The target, a GIY-YIG nuclease family protein from Bacteroidota (possibly a single domain of it): MSYKVFVLYSHLHDRLFVGYTTSLTDYMITMNVMESDNPLYEFRPWTLIHMELFVAEEEALIRDGFLKQEIGQNYIRREVLPMFDFGS

The starting design, a 74-residue minibinder: SMEKELKKALKELRENMAAIKDGDDVLYVFLLFLGLKKFMEGSPEFEEFKKLYKKFTSKAGKKFPEIKIFFPEI

In silico complex, binder last:
Amino acid sequence: MSYKVFVLYSHLHDRLFVGYTTSLTDYMITMNVMESDNPLYEFRPWTLIHMELFVAEEEALIRDGFLKQEIGQNYIRREVLPMFDFGS
Amino acid sequence: SMEKELKKALKELRENMAAIKDGDDVLYVFLLFLGLKKFMEGSPEFEEFKKLYKKFTSKAGKKFPEIKIFFPEI
């Protein structure tokens, strides 16, 4: 079993979401049926733009925390986000 | 050299494709393809890269249909 630190992007709202999970597939399926009272609902649709794999939960937690900070958010916007084309 | 690195990346893509066990592995491999696209475009390796992507999306879509909608064309 591995831990996945992931990044979602809402291109319509220009928003990032960083999280970690043991099953990203289940998480993404849940996102498709999420109810309107979920804070992430307002910013749909979400696109998976980044994923990192860890054996130890401690490593995943440290990386999740870094990517949630301003410096991590800036890294994502500079180095990850440009690989994607959401149209104009 | 860049060509040597791109050929190494293709080898790693094949290895990761062969090691897919679940939907999370599929999502991981998909992101590997996206990260390499702009480096593969215009290279001699691009035709093989596109061929691998078609093989990947076809096989992944059949075996893990719940994530099929996340695969754009390259």

The site on the target combined strand residues (K4 and T47 to M51), a helical stretch from L24 to V33 with the loop leading into it, and P82 to D85 near the C-terminus. All structures and binding outcomes described here were computed predictions, not laboratory measurements.

The binder met this largely nonpolar surface mainly through helix 2. Its D24 formed a salt bridge with target K4 and hydrogen bonds with target L24 and T25. Binder L27 rested against target L24, T25 and L48, binder Y28 against target M51, binder L31 along target L48 to M51, and binder L34 against target F84. From helix 4, binder E66 and F70 reached target I29 and M28, respectively.

## Step 1: G23Q and D24E

With G23Q and D24E in helix 2, predicted affinity was far lower than for the starting design. Binder G23 had only grazed target T25, but D24 had paired with target K4 and hydrogen-bonded to the backbone of L24 and T25. Aspartate suits the start of a helix, where backbone amides are exposed. Glutamate keeps the charge but adds a carbon, which may have pushed it out of register. The variant could not be placed reliably on the target, and the glutamine may have shared the blame.

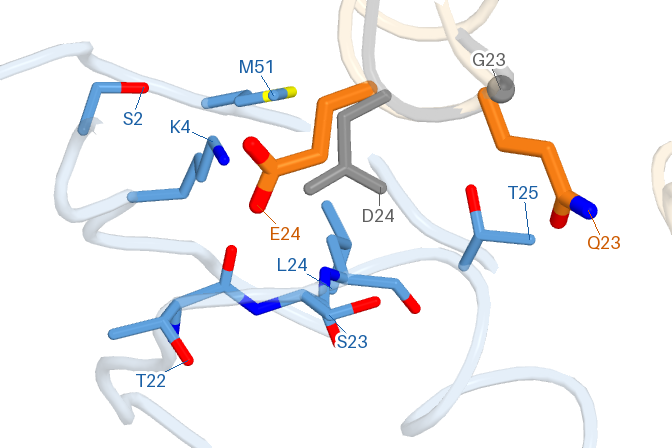
D24E and G23Q laid onto the earlier design's pose, with old side chains in gray, new ones in orange and target residues, including K4, L24 and T25, in blue. Only one of the repeated predictions is pictured each time, with dashes for its possible hydrogen bonds; the discussion ignores those that don't recur across predictions.

## Step 2: G23Y and I69Q

G23Y in helix 2, paired with I69Q in helix 4, ranked lower than the starting design. Both original residues sat at the rim, binder G23 near target T25 and binder I69 near target N32. The variant's binding position was uncertain, and such faint contacts explain little. A tyrosine ring may have been too bulky, or a polar glutamine may have unsettled helix 4.

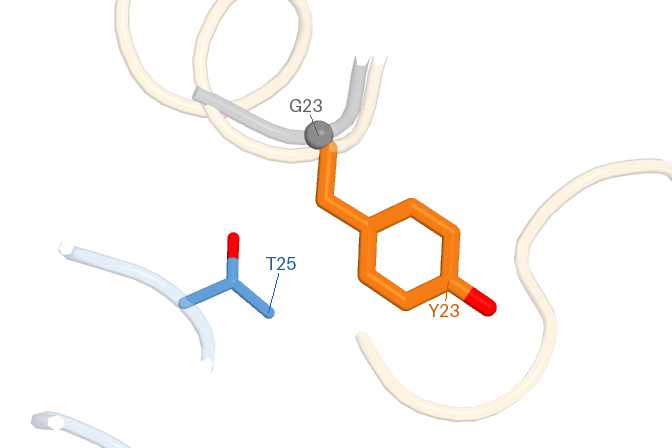
G23Y beside target T25.

## Step 3: Y28F and L31N

The variant carrying Y28F and L31N underperformed the starting design in silico. Binder Y28 had leaned on target M51, while binder L31 had covered the target strand from L48 to M51. No dependable complex emerged afterward. Phenylalanine keeps the aromatic ring, whereas asparagine brings a polar amide to a mostly greasy patch, so L31N seemed the likelier cause, though it was not tested alone.

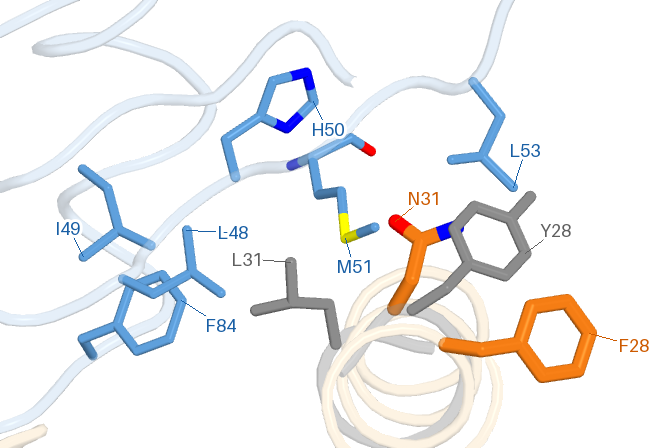
L31N and Y28F with target L48 to M51, L53 and F84.

## Step 4: L27G and Y28F

Combining L27G with Y28F left predicted affinity far below that of the starting design. Binder L27 had bridged the target's helix and strand by touching L24, T25 and L48, and the variant had no well-defined placement. Glycine removes that side chain and also tends to loosen a helix, either of which could explain the drop. Because Y28F again had a partner, the worth of the tyrosine hydroxyl remained unknown.

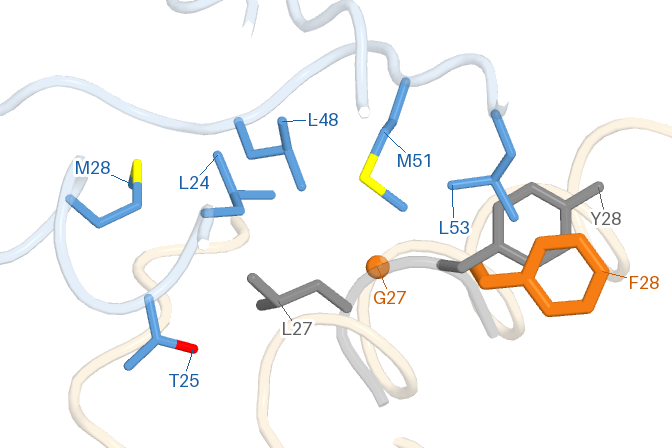
L27G and Y28F near target L24, T25, M28, L48 and M51.

## Step 5: D24M

On its own, D24M ranked far lower than the starting design. Methionine has no charge to offer target K4 and cannot reproduce a carboxylate's hydrogen bonds to target L24 and T25. The prediction no longer settled on a binding mode, suggesting that this polar cluster anchored the binder.

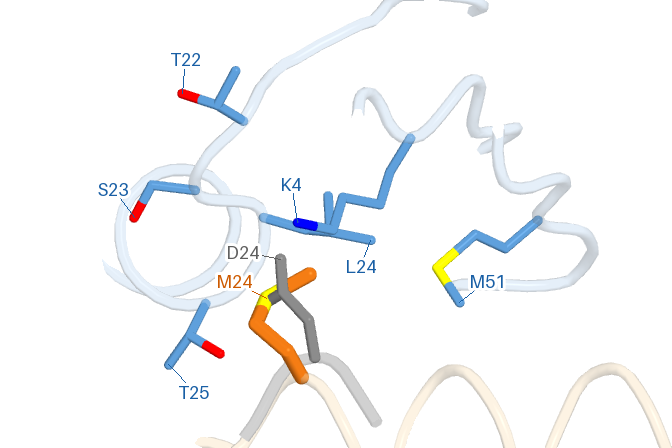
D24M among target K4, T22 to T25 and M51.

## Step 6: L31W

Predicted affinity was lower with L31W than for the starting design. The binder's leucine had fitted along target L48 to M51, while the tryptophan variant could not be positioned with any certainty. Being hydrophobic was evidently not enough, and the large, rigid ring may not have fitted against the strand.

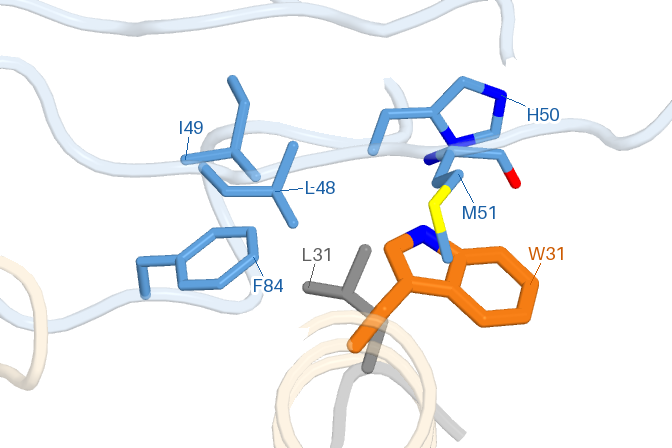
L31W facing target L48 to M51 and F84.

## Step 7: I67L

I67L, in helix 4, outperformed the starting design in silico and became the best design so far. The binder's isoleucine had only brushed target T25, whereas leucine settled against it, and binder F70 gained a contact with target N32. Leucine is the same size as isoleucine but branches farther from the backbone and is more comfortable in a helix, which may have helped helix 4 sit against the target.

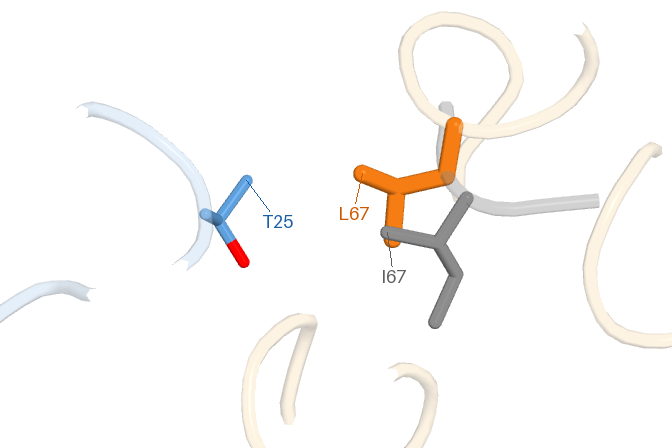
I67L next to target T25.

## Step 8: L6R and L31M

Adding L6R and L31M to the I67L design gave far higher predicted affinity, and both were carried forward. Binder position 6, in helix 1, made no lasting target contact as either residue. Binder M31 kept the leucine's contacts with target L48, I49, H50 and F84, but not M51. Binder K38, E66 and L67 also lost touch with target M83, I29 and T25, respectively.

The contacts therefore did not explain the gain. Flexible, unbranched methionine may have followed the strand's surface more closely, or arginine may have benefited the binder's own fold. Neither substitution could be credited alone.

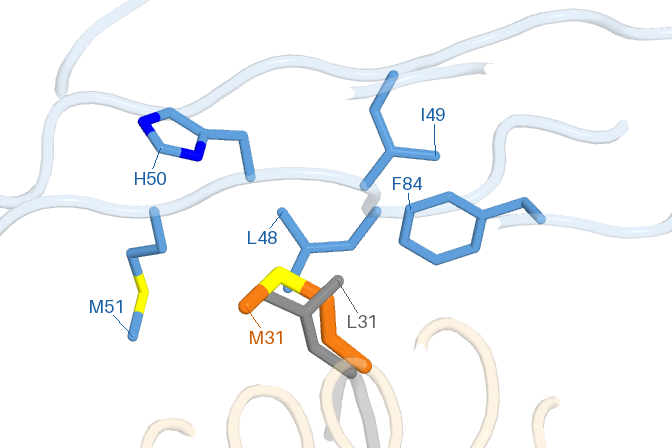
L31M with target L48 to M51 and F84.

## Step 9: E5L and G35A

E5L with G35A ranked about level with the best design so far, and neither was kept. Binder position 5, in helix 1, stayed out of the interface. In helix 2, binder G35 had skimmed target M83 and F84, and alanine brought its methyl group against F84. That added contact came with no evident benefit.

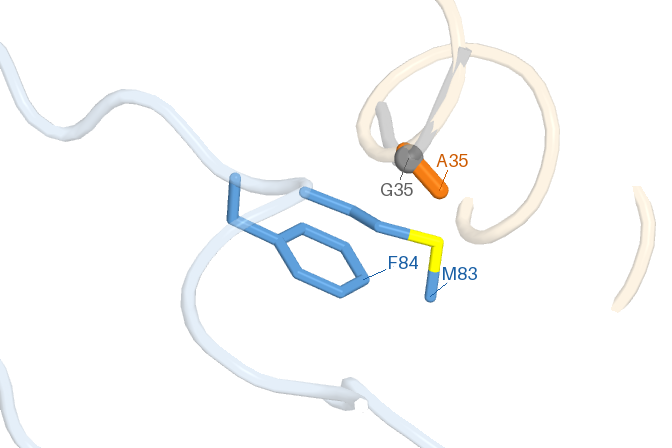
G35A beside target M83 and F84.

## Step 10: G35P and F39L

G35P and F39L together underperformed the best design so far by a wide margin in silico. Binder P35 touched target M83 and F84, and binder E66 regained target I29, while binder position 39 had no regular target contact before or after. Since contacts were gained, the cause may have lain within the binder. Proline lacks the amide hydrogen that a helix needs, and replacing phenylalanine with leucine could have loosened internal packing.

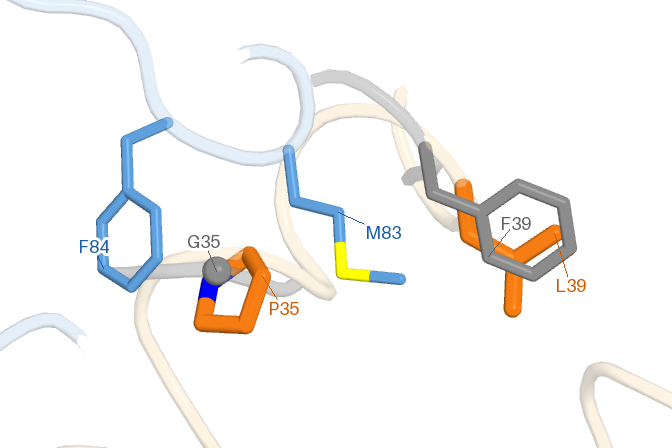
G35P and F39L with target M83 and F84.

## Step 11: V26A and F30L

The helix 2 pair V26A and F30L ranked higher and joined the best design so far. Neither binder position engaged the target consistently before or after, and binder M31 lost its contact with target F84, so the interface offered no direct explanation. Both new residues are smaller and more helix-friendly than those they replaced, and one or both may have improved how helix 2 sat within the binder.

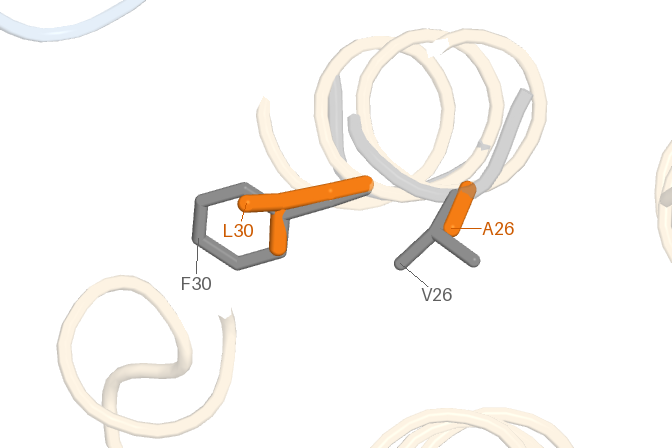
V26A and F30L, with no target residue near enough to be drawn.

## Step 12: D24S and K38V

With D24S and K38V, predicted affinity was lower than for the best design so far. Binder S24 still touched target K4 and hydrogen-bonded with target L24 and T25, but the salt bridge was gone. Farther along helix 2, binder K38 had hydrogen-bonded to the backbone of target P82 and lain against F84 and D85, whereas the short valine scarcely reached target M83 and D85.

Binder L27 also lost target T25, and binder M31 traded target M51 for F84. Polar contacts had been removed at both ends of the helix, and either loss could have mattered.

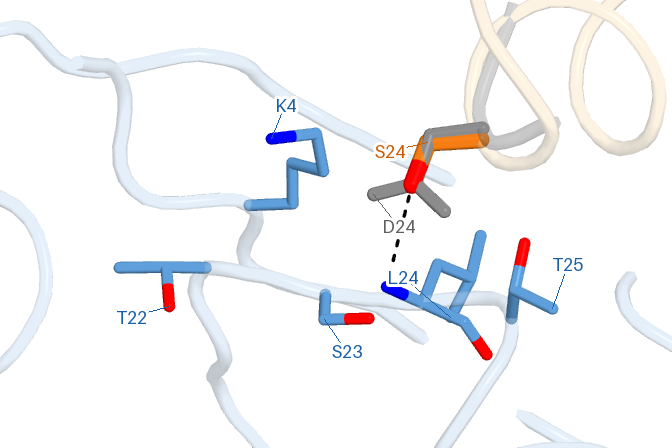
D24S near target K4 and T22 to T25.

## Step 13: F70N

The single substitution F70N ranked far below the best design so far. From helix 4, the binder's phenylalanine had spread across target M28, I29, N32 and V33, while asparagine held no stable contact. Binder L27 lost target M28, binder K38 and E41 were no longer close to target D85, and binder Y28 picked up target L53. A small polar side chain apparently could not replace a broad ring on this mostly nonpolar helix face.

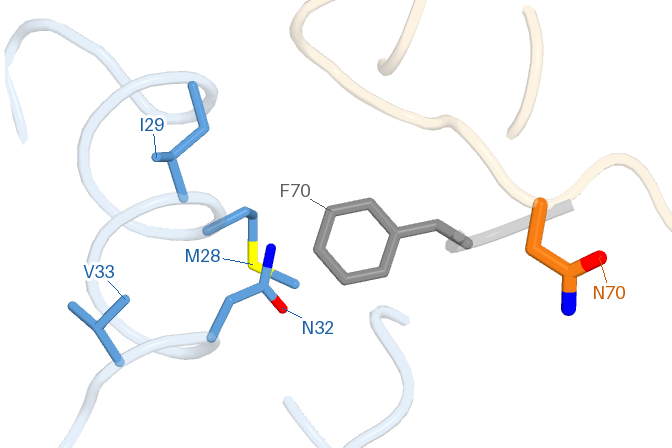
F70N opposite target M28, I29, N32 and V33.

## Step 14: E5I

Predicted affinity was essentially unchanged by E5I, and the best design so far stood. Neither side chain at binder position 5 engaged the target. As in step 9, this helix 1 position seemed to tolerate a nonpolar residue in place of a charged one.

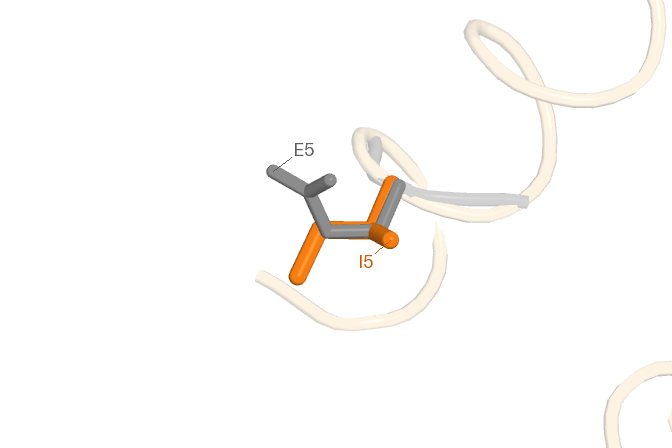
E5I, with no target residue within drawing distance.

## Step 15: K37R

K37R performed on a par with the best design so far in silico and was not retained. Binder K37, in helix 2, had made only glancing contact with target D85, and arginine formed a salt bridge with it. Ion pairs at the edge of an interface compete with water and restrict flexible side chains, which may be why this one added nothing discernible.

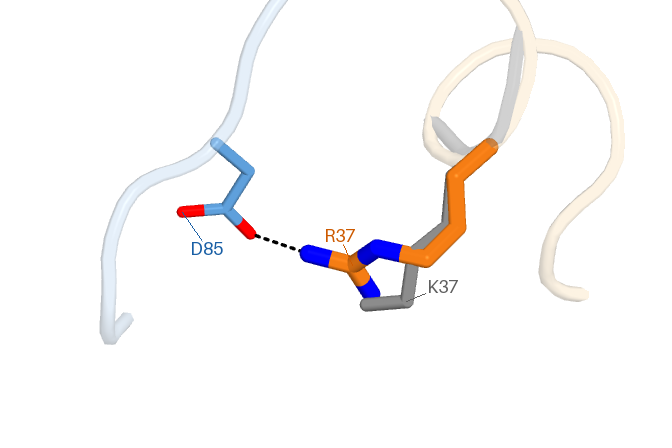
K37R beside target D85.

## Step 16: K7E and G35A

The combination of K7E and G35A ranked about the same as the best design so far and was not carried forward. Binder position 7, in helix 1, lay outside the interface with either charge. Binder A35 again met target F84, while binder M31 shifted from target M51 to F84. Alanine at position 35 thus appeared tolerated in both pairings, with no sign of an advantage.

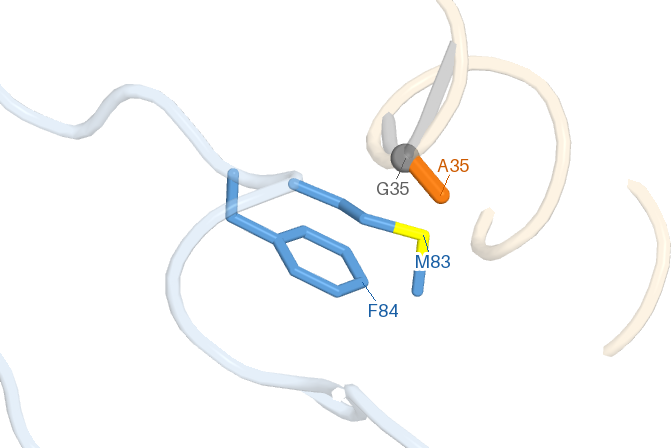
G35A near target M83 and F84.

## Step 17: D24T and M31E

D24T with M31E gave far lower predicted affinity than the best design so far. Binder D24 had held the salt bridge to target K4, and binder M31 had lain along target L48 to M51. The variant yielded no trustworthy arrangement on the target. Threonine cannot form that salt bridge, and glutamate would be costly to bury against a mostly nonpolar strand, so both may have contributed.

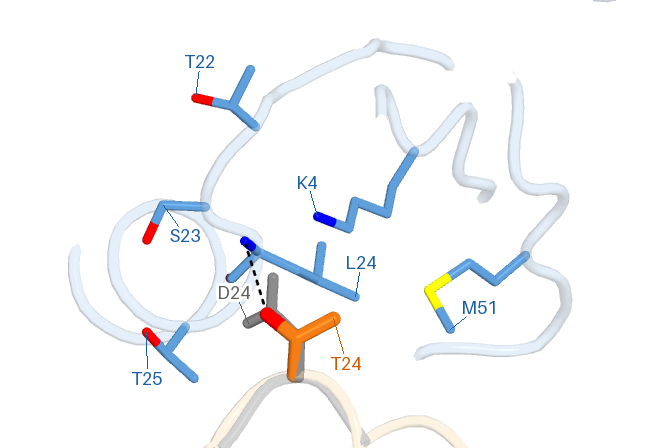
D24T with target K4, T22 to T25 and M51.

## The best design and what the predictions favor

The best design overall came from step 11. It carried L6R, V26A, F30L, L31M and I67L, had a confidently predicted interface and ranked far higher than the starting design.

Its sequence: SMEKERKKALKELRENMAAIKDGDDALYVLMLFLGLKKFMEGSPEFEEFKKLYKKFTSKAGKKFPELKIFFPEI

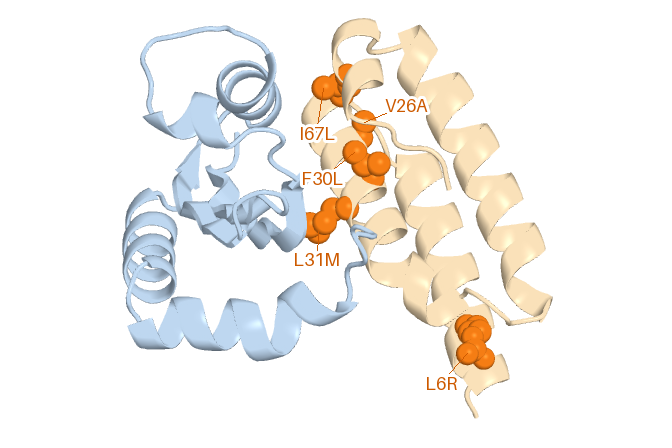
The whole final complex, with the target in pale blue, the binder in pale orange and the side chains that differ from the start as orange spheres.

The predictions favor a polar anchor beside a broad hydrophobic surface. The anchor is aspartate at binder position 24, which pairs with target K4 and hydrogen-bonds to target L24 and T25. Every variant that replaced it ranked lower. At binder position 70, they favor a large nonpolar side chain such as phenylalanine, covering target M28, I29, N32 and V33. Single substitutions supported both preferences.

Against the target strand from L48 to M51, binder position 31 appears to need a medium-sized nonpolar residue. Methionine ranked best, although it arrived together with L6R. Paired substitutions also suggest keeping binder L27 against the target helix and binder K38 within reach of the target's P82 backbone. Leucine is favored over isoleucine at binder position 67, and the A26 and L30 pair over V26 and F30. Binder Y28 and L34 complete the surface at target M51 and F84, though neither was tested alone.

The predictions argue against polar, charged or very bulky residues at binder position 31 and a small polar one at position 70. More tentatively, they discourage large side chains at position 23 and new glycines or prolines in helix 2. Extra contacts at the rim, with target F84 or D85, were not enough to raise predicted affinity.